How does an antibody grip a surface where greasy side chains sit among charged ones? This site on subunit F of a bacterial V-type ATP synthase mixes isoleucine, methionine and valine with glutamate and arginine, across helices, loops and a strand. A binder has to cover the nonpolar parts without stranding the polar ones.

The target sequence: MKIAVIGPESGIIPFRAIGGDTYAVGEKPDEIVREVLGRDYGIVFITEDTINRLEDRKIIMETEINVVPIPGVGGETGFGRERIRELIKRAVGVDLGGEK

The starting antibody Fv: VH: QVQLVQSGAEVKKPGSSVKVSCKASGGSFSDSIIGWVRQAPGQGLEWVGSVDPATGFANYARKFQGRVTITADKSSNIAYMELTSLRFEDTAVYYCARYSYDDDDDDDDDEGIITPVWGQGTTVTVSS VL: QSALTQPPSASGSPGQSVTISCTGTYNLKSKRMSLSWYQQHAGKVPKLMIFEFTKRASGVPDRFSGSKSGNTASLTVSGLQAEDEADYYCSSFWWRYAFSVFGGGTKLTVL

Structure prediction before any mutation:
């Protein structure tokens, strides 16, 4: 499956190693988030600070794509491969068992 | 079963801050999201914000963004809402609500059931 | 930010049925959200009546029912009684985003 990660540059660096596409966003993330959710991704990870900066939250509410919030790191690297694997495993489990 | 017990009434001056607590009794915040809802006199119910205690992820209504902080401690089963730069219009009853997710053991496509439970409310009065 | 829209008031005579609508600009058919109805008498804590669009909370009479069609959820109160006079709120909840919205409320008057 295809994986995308959306967040500020500092927040997406840990995810480059998992084989997914990364998308850097700034203060106005709406256009990039909308565009990425229009693509053929199975799972899209979005940093929590990016979700909070969305002007139009309907973008992530009305999508059929599995959107998974992840912690923002604000210039700190707090994610290893093990933590990334755990986030993916949880997201896949939620998608297969339900979307709530 | 699970009860939510909130801290007592507060009287505050404009420009100050208030921190309201919400403790789960007879259960825990495991697999829960804790929301805060307020009601000003004669007005409707208004969502303030919520927090996921497992991750610390919080989301806020836009009108409160920048002056509200909602946190939870899953080990103590206490959630907090702190509202700063208080104004007269912040006079309201503040409720906490616990949304628990319970996996339904039926059906292939069946989602879990979300059941809200509410606290008794905390009156915050902003008065000079 | 999108809201849930309710009529500000509704009324009916004892024994009649009244339906209160809740129309969202959100997709109410999404599996990622839950919709609830609350009853609130003056000076009381809101009481959960309906959750997950159609499920009655424990102890709620079966004359209260919830339904959904398109972007509109509805609360129907049949066999209207004097004690049903209250304010009624719909509310959506999005678990994954820790997000909630309340409708503006409907004042139900029993004539």
């Amino acid at each position: 499956m295809k994986i995308a990660v959306i967040g500020p540059e500092s927040g997406i660096i840990p995810f480059r190693a998992i084989g997914g596409d990364t998308y850097a966003v700034g203060e106005k993330p709406d256009e990039i988030v909308r565009e990425v959710l229009g693509r053929d991704y199975g799972i899209v990870f979005i940093t929590e600070d990016t979700i909070n900066r969305l002007e139009d939250r309907k973008i992530i509410m009305e999508t059929e794509i599995n959107v998974v919030p992840i912690p923002g790191v604000g210039g700190e690297t707090g994610f290893g491969r093990e933590r990334i694997r755990e986030l993916i495993k949880r997201a896949v489990g939620v998608d297969l068992g339900g979307e709530k | 079963q699970v009860q939510l017990v909130q801290s007592g009434a507060e009287v505050k001056k404009p420009g100050s801050s208030v921190k309201v607590s919400c403790k789960a009794s007879g259960g825990s915040f495991s697999d829960s999201i804790i929301g805060w809802v307020r009601q000003a006199p004669g007005q409707g119910l208004e969502w303030v914000g919520s927090v996921d205690p497992a991750t610390g992820f919080a989301n806020y209504a836009r009108k409160f963004q920048g002056r509200v902080t909602i946190t939870a401690d899953k080990s103590s089963n206490i959630a907090y809402m702190e509202l700063t730069s208080l104004r007269f219009e912040d006079t309201a009853v503040y409720y906490c609500a616990r949304y628990s997710y319970d996996d339904d053991d039926d059906d292939d496509d069946d989602e879990g059931i979300i059941t809200p439970v509410w606290g008794q409310g905390t009156t915050v009065t902003v008065s000079s | 930010q999108s809201a849930l829209t309710q009529p500000p008031s509704a009324s009916g005579s004892p024994g009649q049925s009244v339906t209160i609508s809740c129309t969202g600009t959100y997709n109410l058919k999404s599996k990622r959200m839950s919709l609830s109805w609350y009853q609130q008498h003056a000076g009381k804590v809101p009481k959960l009546m309906i959750f997950e669009f159609t499920k009655r909370a424990s102890g709620v009479p079966d004359r209260f029912s919830g339904s959904k069609s398109g972007n509109t959820a509805s609360l129907t109160v049949s066999g209207l009684q004097a004690e049903d006079e209250a304010d009624y709120y719909c509310s959506s909840f999005w678990w994954r985003y820790a997000f909630s919205v309340f409708g503006g409320g409907t004042k139900l008057t029993v004539l």

Binder residues are marked HC (heavy chain) or LC (light chain) and numbered sequentially along each chain; unmarked residues belong to the target. All structures and outcomes here are computed predictions for the interface, not measurements. Each variant is compared with the reference, the best design so far, which is initially the starting antibody.

## HC 59 and LC 96

HC Asn59 hydrogen-bonds to Arg57, while LC Arg96 bonds to Asn66 and the Val67 backbone and touches Pro69. Should HC Asn59 to Arg with LC Arg96 to Ser be avoided?

Yes, predicted binding drops sharply, and no reliable binding arrangement emerges. The new arginine may repel Arg57, and serine may be too short to reach the strand.

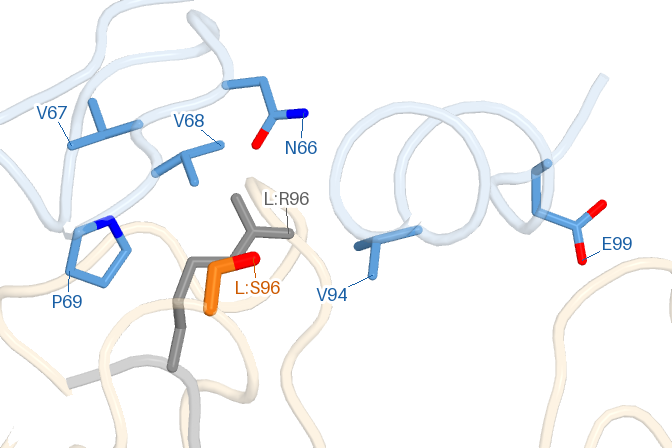
LC Arg96 to Ser near Asn66, Val67 and Pro69, with the old side chain gray, the new one orange and target residues blue. Here and below, any dashes link polar atoms that lie close in one sampled model; the text goes by what most predictions agree on, which may be fewer bonds.

## HC 59 and LC 94

LC Trp94 rests on Met61, and HC Asn59 bonds to Arg57. What comes of HC Asn59 to Gln with LC Trp94 to Ile?

No meaningful shift in predicted binding. Glutamine keeps the bond and isoleucine still meets Met61, so both appear to be adequate substitutes.

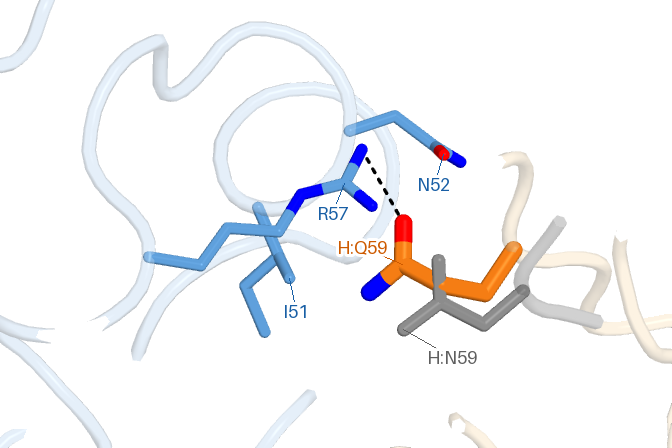
HC Asn59 to Gln beside Ile51, Asn52 and Arg57.

## HC 101 and LC 97

HC Tyr101 touches Lys100. LC Tyr97 bonds to the Ile60 backbone and covers Ile60, Val67 and Pro69. Does HC Tyr101 to Ala with LC Tyr97 to Val raise binding?

It doesn't; predicted binding is flat. Only the Ile60 packing survives, but new HC backbone bonds to Glu48 and Asn52 may compensate.

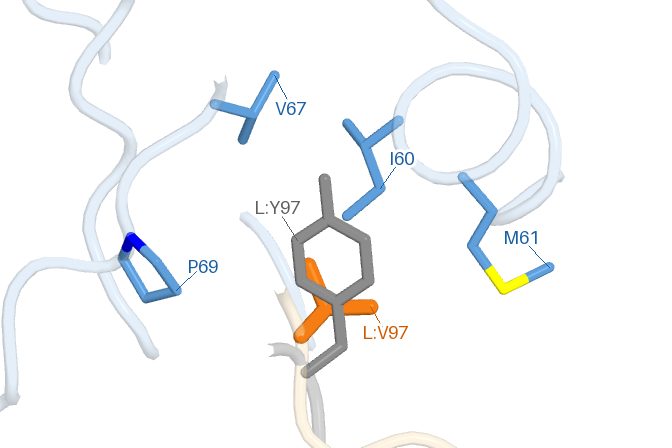
LC Tyr97 to Val near Ile60, Val67 and Pro69.

## HC 57 and LC 95

HC Phe57 lies against Glu48 and Pro69, and LC Trp95 against Lys100. Following HC Phe57 to Leu and LC Trp95 to Tyr, how does the binder compare?

It is predicted to bind far worse, with no trustworthy placement on the target. Both side chains shrink, so lost packing is plausible.

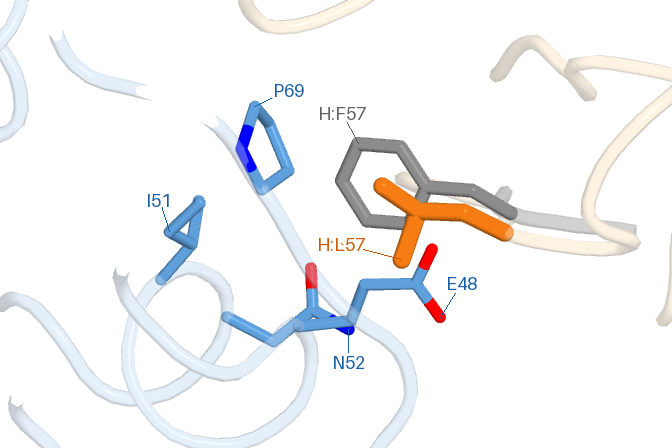
HC Phe57 to Leu, overlaid on the reference pose near Glu48 and Pro69.

## HC 111 and LC 96

HC Glu111 has no stable contact, whereas LC Arg96 holds the strand at Asn66, Val67 and Pro69. Should we avoid HC Glu111 to Tyr with LC Arg96 to Asn?

Yes, modelled binding falls. The antibody shifts, and tyrosine finds Val94. Asparagine keeps only the Val67 bond, perhaps because it is too short to reach Asn66 as well.

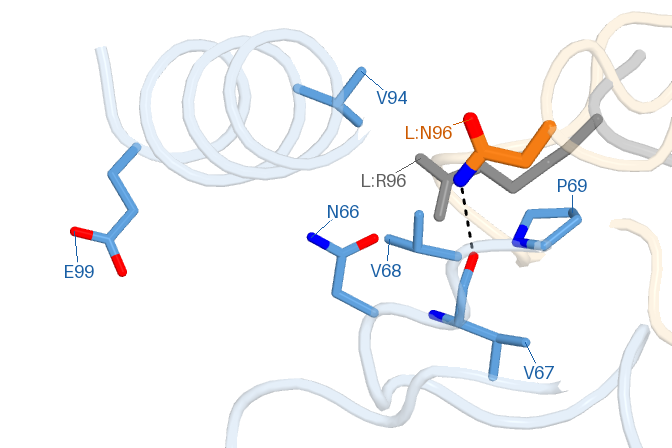
LC Arg96 to Asn beside Asn66, Val67 and Pro69.

## HC 57 and LC 32

LC Arg32 bonds to the Thr63 and Ile65 backbone and forms a salt bridge with Glu99. HC Phe57 covers Glu48 and Pro69. What is the outcome of HC Phe57 to Met with LC Arg32 to Tyr?

A predicted reduction. The pose moves, methionine misses Pro69, and tyrosine merely grazes Asn66. Either loss could be responsible.

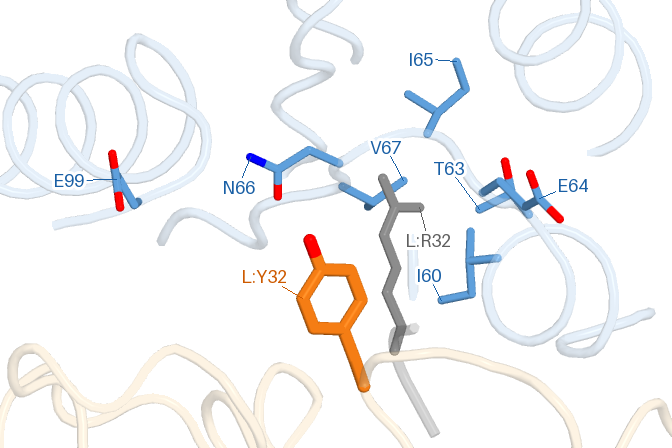
LC Arg32 to Tyr near Thr63, Ile65, Asn66 and Glu99.

## HC 59 and LC 99

LC Phe99 sits on Arg57 and Met61, and HC Asn59 bonds to Arg57. Do HC Asn59 to Leu and LC Phe99 to Leu raise binding?

They do in the prediction, and this variant becomes the reference. LC Leu99 keeps both partners, while HC Leu59 trades its hydrogen bond for packing against Ile51, Asn52 and Arg57. Arginine's stem is nonpolar, so leucine may suit this patch, although the two mutations share the credit. HC Tyr60 also gains a backbone bond to Asn52.

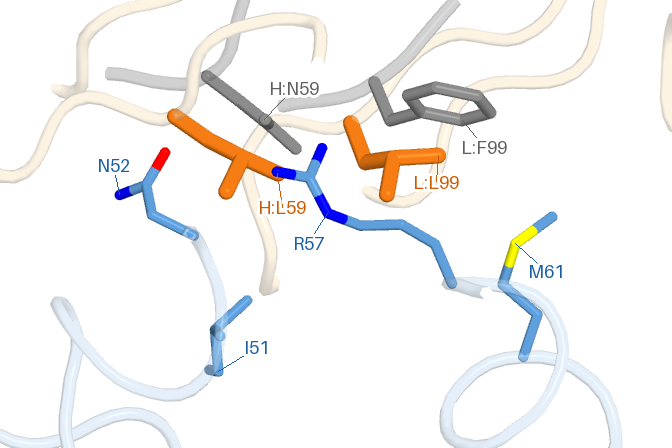
HC Asn59 to Leu and LC Phe99 to Leu around Ile51, Asn52, Arg57 and Met61.

## LC 31 and LC 97

LC Lys31 has no consistent partner, while LC Tyr97 spans Ile60, Val67 and Pro69. After LC Lys31 to Trp and LC Tyr97 to Ile, where does the binder stand?

It is expected to bind comparably. Isoleucine loses Val67 and the Ile60 backbone bond, but tryptophan picks up Val67 and bonds to the Thr63 backbone, possibly balancing the loss.

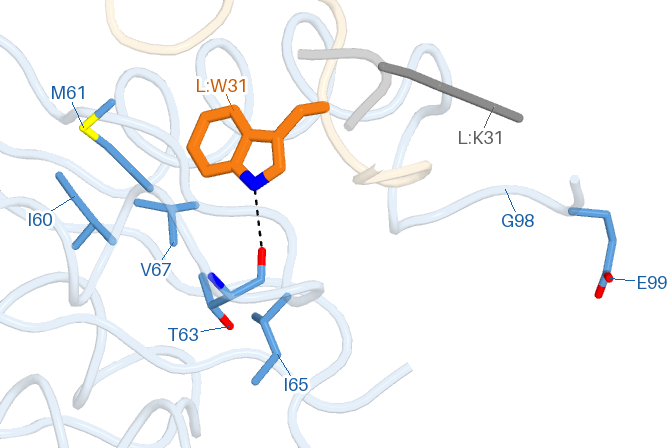
LC Lys31 to Trp near Thr63 and Val67.

## HC 109 and LC 32

HC Asp109 makes no lasting contact, and LC Arg32 now only brushes Thr63 through Asn66. Is HC Asp109 to Leu with LC Arg32 to Val one to avoid?

Yes, computed binding drops. The pose changes and neither new residue engages the target. With so little contact lost, the cause is unclear.

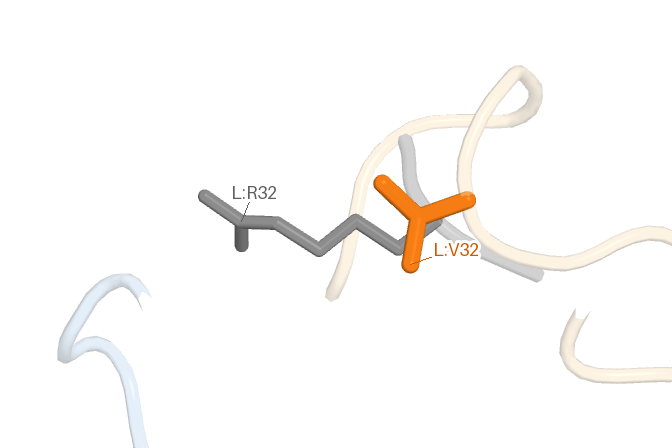
LC Arg32 to Val, with the old binder overlaid on the new pose and no target residue close enough to draw.

## HC 57 and LC 32 again

HC Phe57 still covers Glu48 and Pro69, and LC Arg32 skims Thr63 through Asn66. What happens with HC Phe57 to Leu and LC Arg32 to Leu?

Predicted binding declines. LC Leu32 grazes Met61 and Thr63, and HC Leu57 adds Ile70 and Pro71. But the antibody shifts and HC Leu59 leaves Arg57, which may outweigh the added packing.

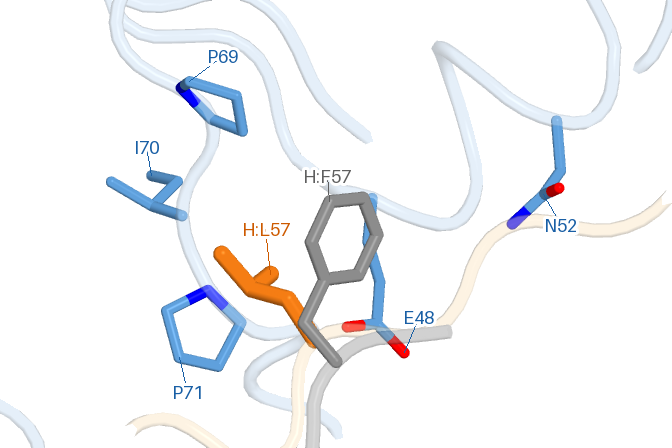
HC Phe57 to Leu among Glu48, Pro69, Ile70 and Pro71.

## HC 101 and LC 99

HC Tyr101 has no steady partner in this reference; LC Leu99 contacts Arg57 and Met61. Does HC Tyr101 to Leu with LC Leu99 to Arg strengthen binding?

It doesn't; it greatly lowers predicted binding. The pose shifts, and the new arginine keeps Met61 but loses Arg57, suggesting repulsion between like charges.

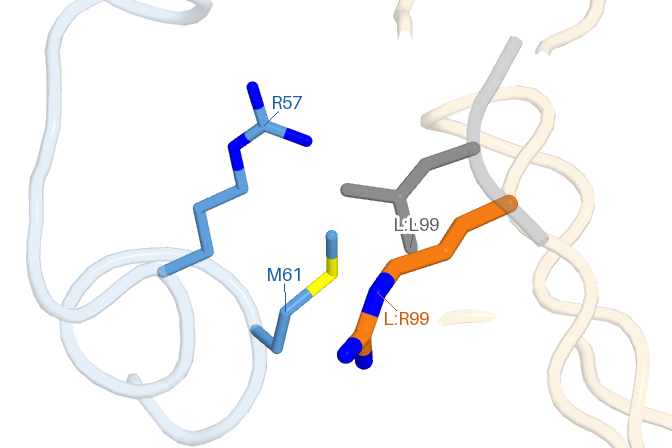
LC Leu99 to Arg beside Arg57 and Met61.

## LC 31 and LC 32

LC Lys31 is unengaged, and LC Arg32 lightly touches Thr63 through Asn66. Following LC Lys31 to Arg and LC Arg32 to Tyr, how does the binder compare?

It binds about as well in the model. LC Arg31 stays unengaged, while tyrosine settles against Asn66, possibly offsetting lost HC contacts with Ile51, Asn52 and Pro69. Arginine is evidently not essential at LC 32.

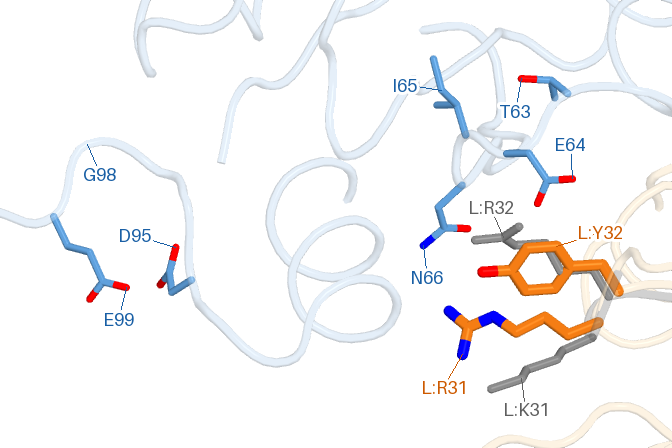
LC Lys31 to Arg and LC Arg32 to Tyr near Thr63 through Asn66.

## LC 33 and LC 96

LC Met33 has no regular contact. LC Arg96 bonds to Asn66 and the Val67 backbone and touches Pro69. Should LC Met33 to Asn with LC Arg96 to Gln be avoided?

No, the pair boosts predicted binding and gives a new reference. Glutamine keeps both hydrogen bonds without a charge, and may have reach that serine and asparagine lack. LC Asn33 stays off the target but could contribute through loop shape.

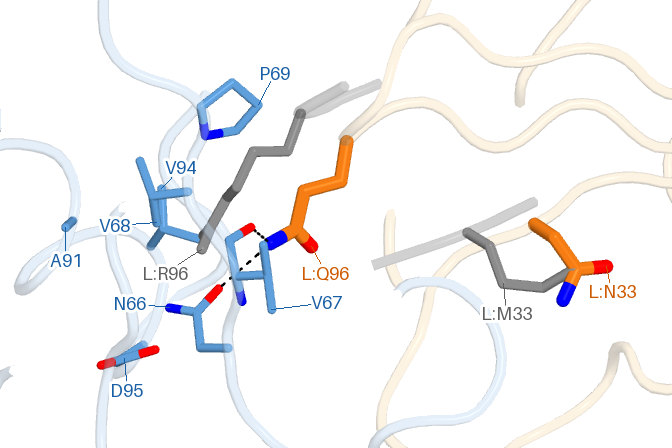
LC Met33 to Asn and LC Arg96 to Gln, with Asn66, Val67 and Pro69.

## LC 30 and LC 99

LC Ser30 bonds to the Glu64 backbone, and LC Leu99 lies against Arg57 and Met61. What results from LC Ser30 to Thr with LC Leu99 to Lys?

A large predicted reduction. Threonine loses the bond, and lysine, like arginine before it, keeps Met61 but not Arg57. Positive charge again looks unwelcome here.

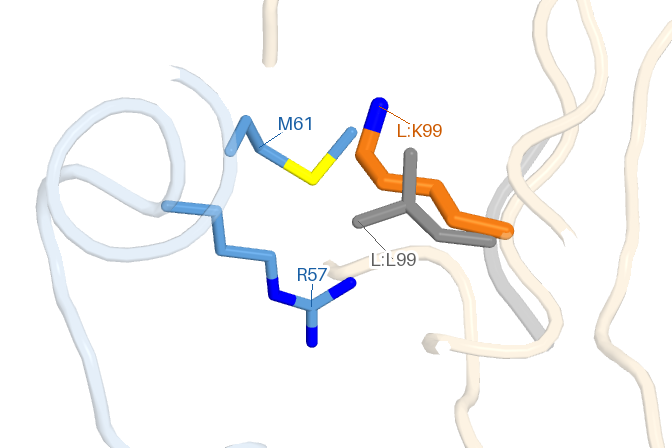
LC Leu99 to Lys beside Arg57 and Met61.

## HC 57 and LC 97

HC Phe57 contacts Glu48 and Pro69; LC Tyr97 bonds to the Ile60 backbone and covers Ile60 and Val67. Does HC Phe57 to Arg with LC Tyr97 to Ile raise binding?

No, predicted binding falls steeply, with no dependable pose. Isoleucine was tolerated in an earlier pairing, so suspicion leans toward replacing the phenylalanine ring with a charge.

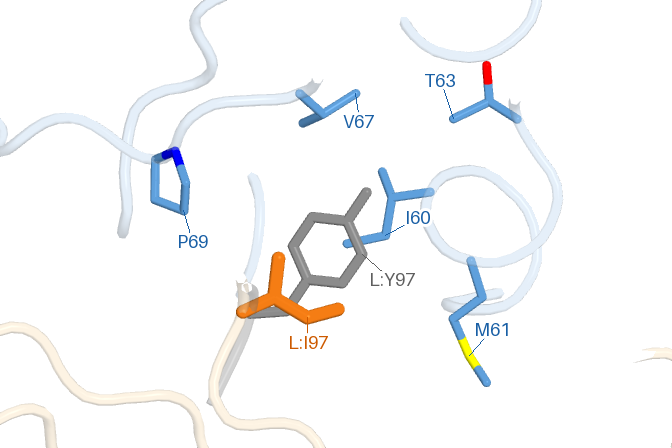
LC Tyr97 to Ile, overlaid on the reference pose near Ile60 and Val67.

## HC 103 and LC 94

HC Asp103 has no stable partner, and LC Trp94 rests on Met61. After HC Asp103 to Tyr and LC Trp94 to Tyr, how does the binder fare?

It is predicted to bind better and becomes the reference. LC Tyr94 keeps Met61, HC Tyr103 stays off the target, and LC Gln96 loses its Val67 bond. These contacts don't explain the gain.

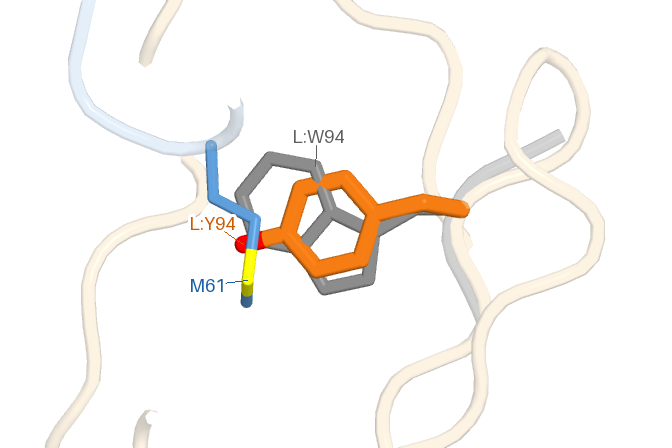
LC Trp94 to Tyr against Met61.

## HC 103 and LC 97

HC Tyr103 is unengaged, while LC Tyr97 bonds to the Ile60 backbone and covers Ile60, Val67 and Pro69. Should we avoid HC Tyr103 to Glu with LC Tyr97 to Met?

Yes, expected binding drops heavily. Methionine keeps the packing and adds Ile51 but loses the bond, and HC Arg62 lets go of Asn52 and Glu55. Glutamate makes no steady contact, though restoring negative charge to this already acidic loop may matter.

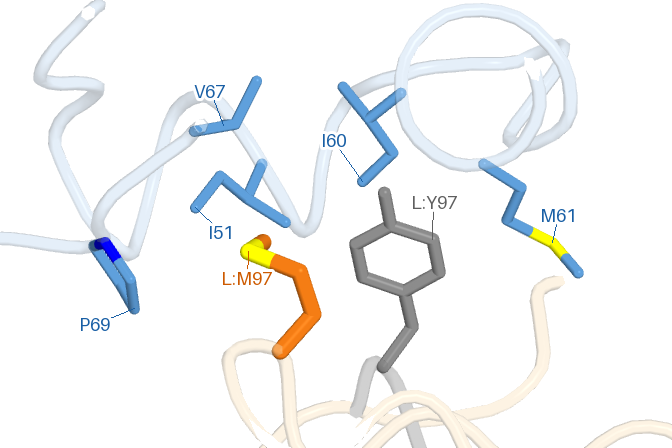
LC Tyr97 to Met among Ile51, Ile60, Val67 and Pro69.

## LC 31 and LC 97 again

LC Lys31 now touches Met61 and bonds to the Thr63 and Ile65 backbone. LC Tyr97 holds Ile60, Val67 and Pro69. What is the outcome of LC Lys31 to Arg with LC Tyr97 to Ile?

A predicted reduction. The pose shifts, arginine disengages, and isoleucine meets only Ile51 and Ile60. Both mutations were tolerated in earlier pairings, but here neither position holds the target's backbone, which may explain the cost.

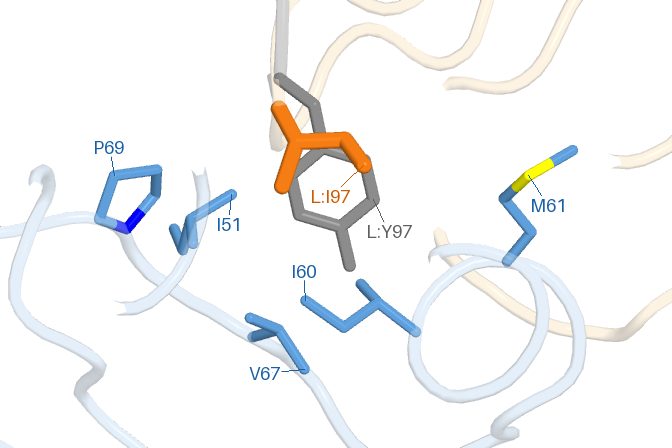
LC Tyr97 to Ile near Ile51, Ile60, Val67 and Pro69.

## What this target wants

The best design carries HC Leu59 and Tyr103 with LC Asn33, Tyr94, Gln96 and Leu99. It is predicted to bind far better than the start, with moderate confidence in the modelled interface.

Its sequence: VH: QVQLVQSGAEVKKPGSSVKVSCKASGGSFSDSIIGWVRQAPGQGLEWVGSVDPATGFALYARKFQGRVTITADKSSNIAYMELTSLRFEDTAVYYCARYSYDYDDDDDDDEGIITPVWGQGTTVTVSS VL: QSALTQPPSASGSPGQSVTISCTGTYNLKSKRNSLSWYQQHAGKVPKLMIFEFTKRASGVPDRFSGSKSGNTASLTVSGLQAEDEADYYCSSFYWQYALSVFGGGTKLTVL

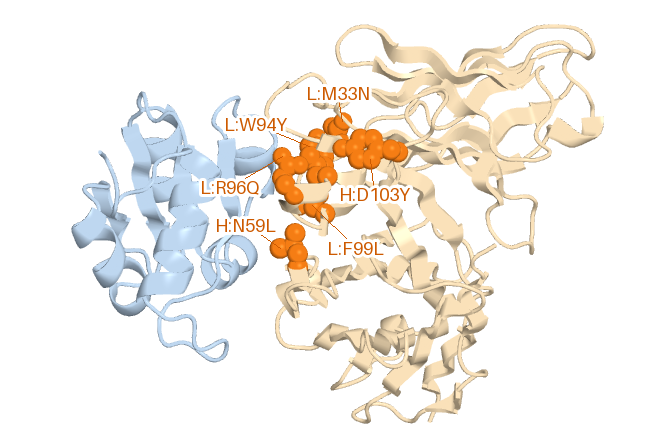
The final complex, with the target pale blue, the binder pale orange and mutated side chains as orange spheres.

Because mutations come in pairs, single-position lessons are inferences. The predictions favor nonpolar packing around Ile51, Arg57 and Met61, with leucine at HC 59 and LC 99 and tyrosine at LC 94. They favor keeping HC Phe57 against Glu48, since every variant replacing it fares worse. They also favor LC Tyr97, which combines packing with a backbone bond, although smaller nonpolar residues are sometimes tolerated.

Polar contacts complete the modelled interface. LC Ser30 and Lys31 bond to the backbone from Thr63 to Ile65, the HC Ala58 and Tyr60 backbones hold Asn52, and HC Arg62 pairs with Glu55. Glutamine is the favored choice at LC 96, though it keeps no steady contact in the final design.

The predictions argue against positive charge at HC 59 or LC 99 beside Arg57, short side chains at LC 96, valine or leucine at LC 32 and, more tentatively, an acid at HC 103.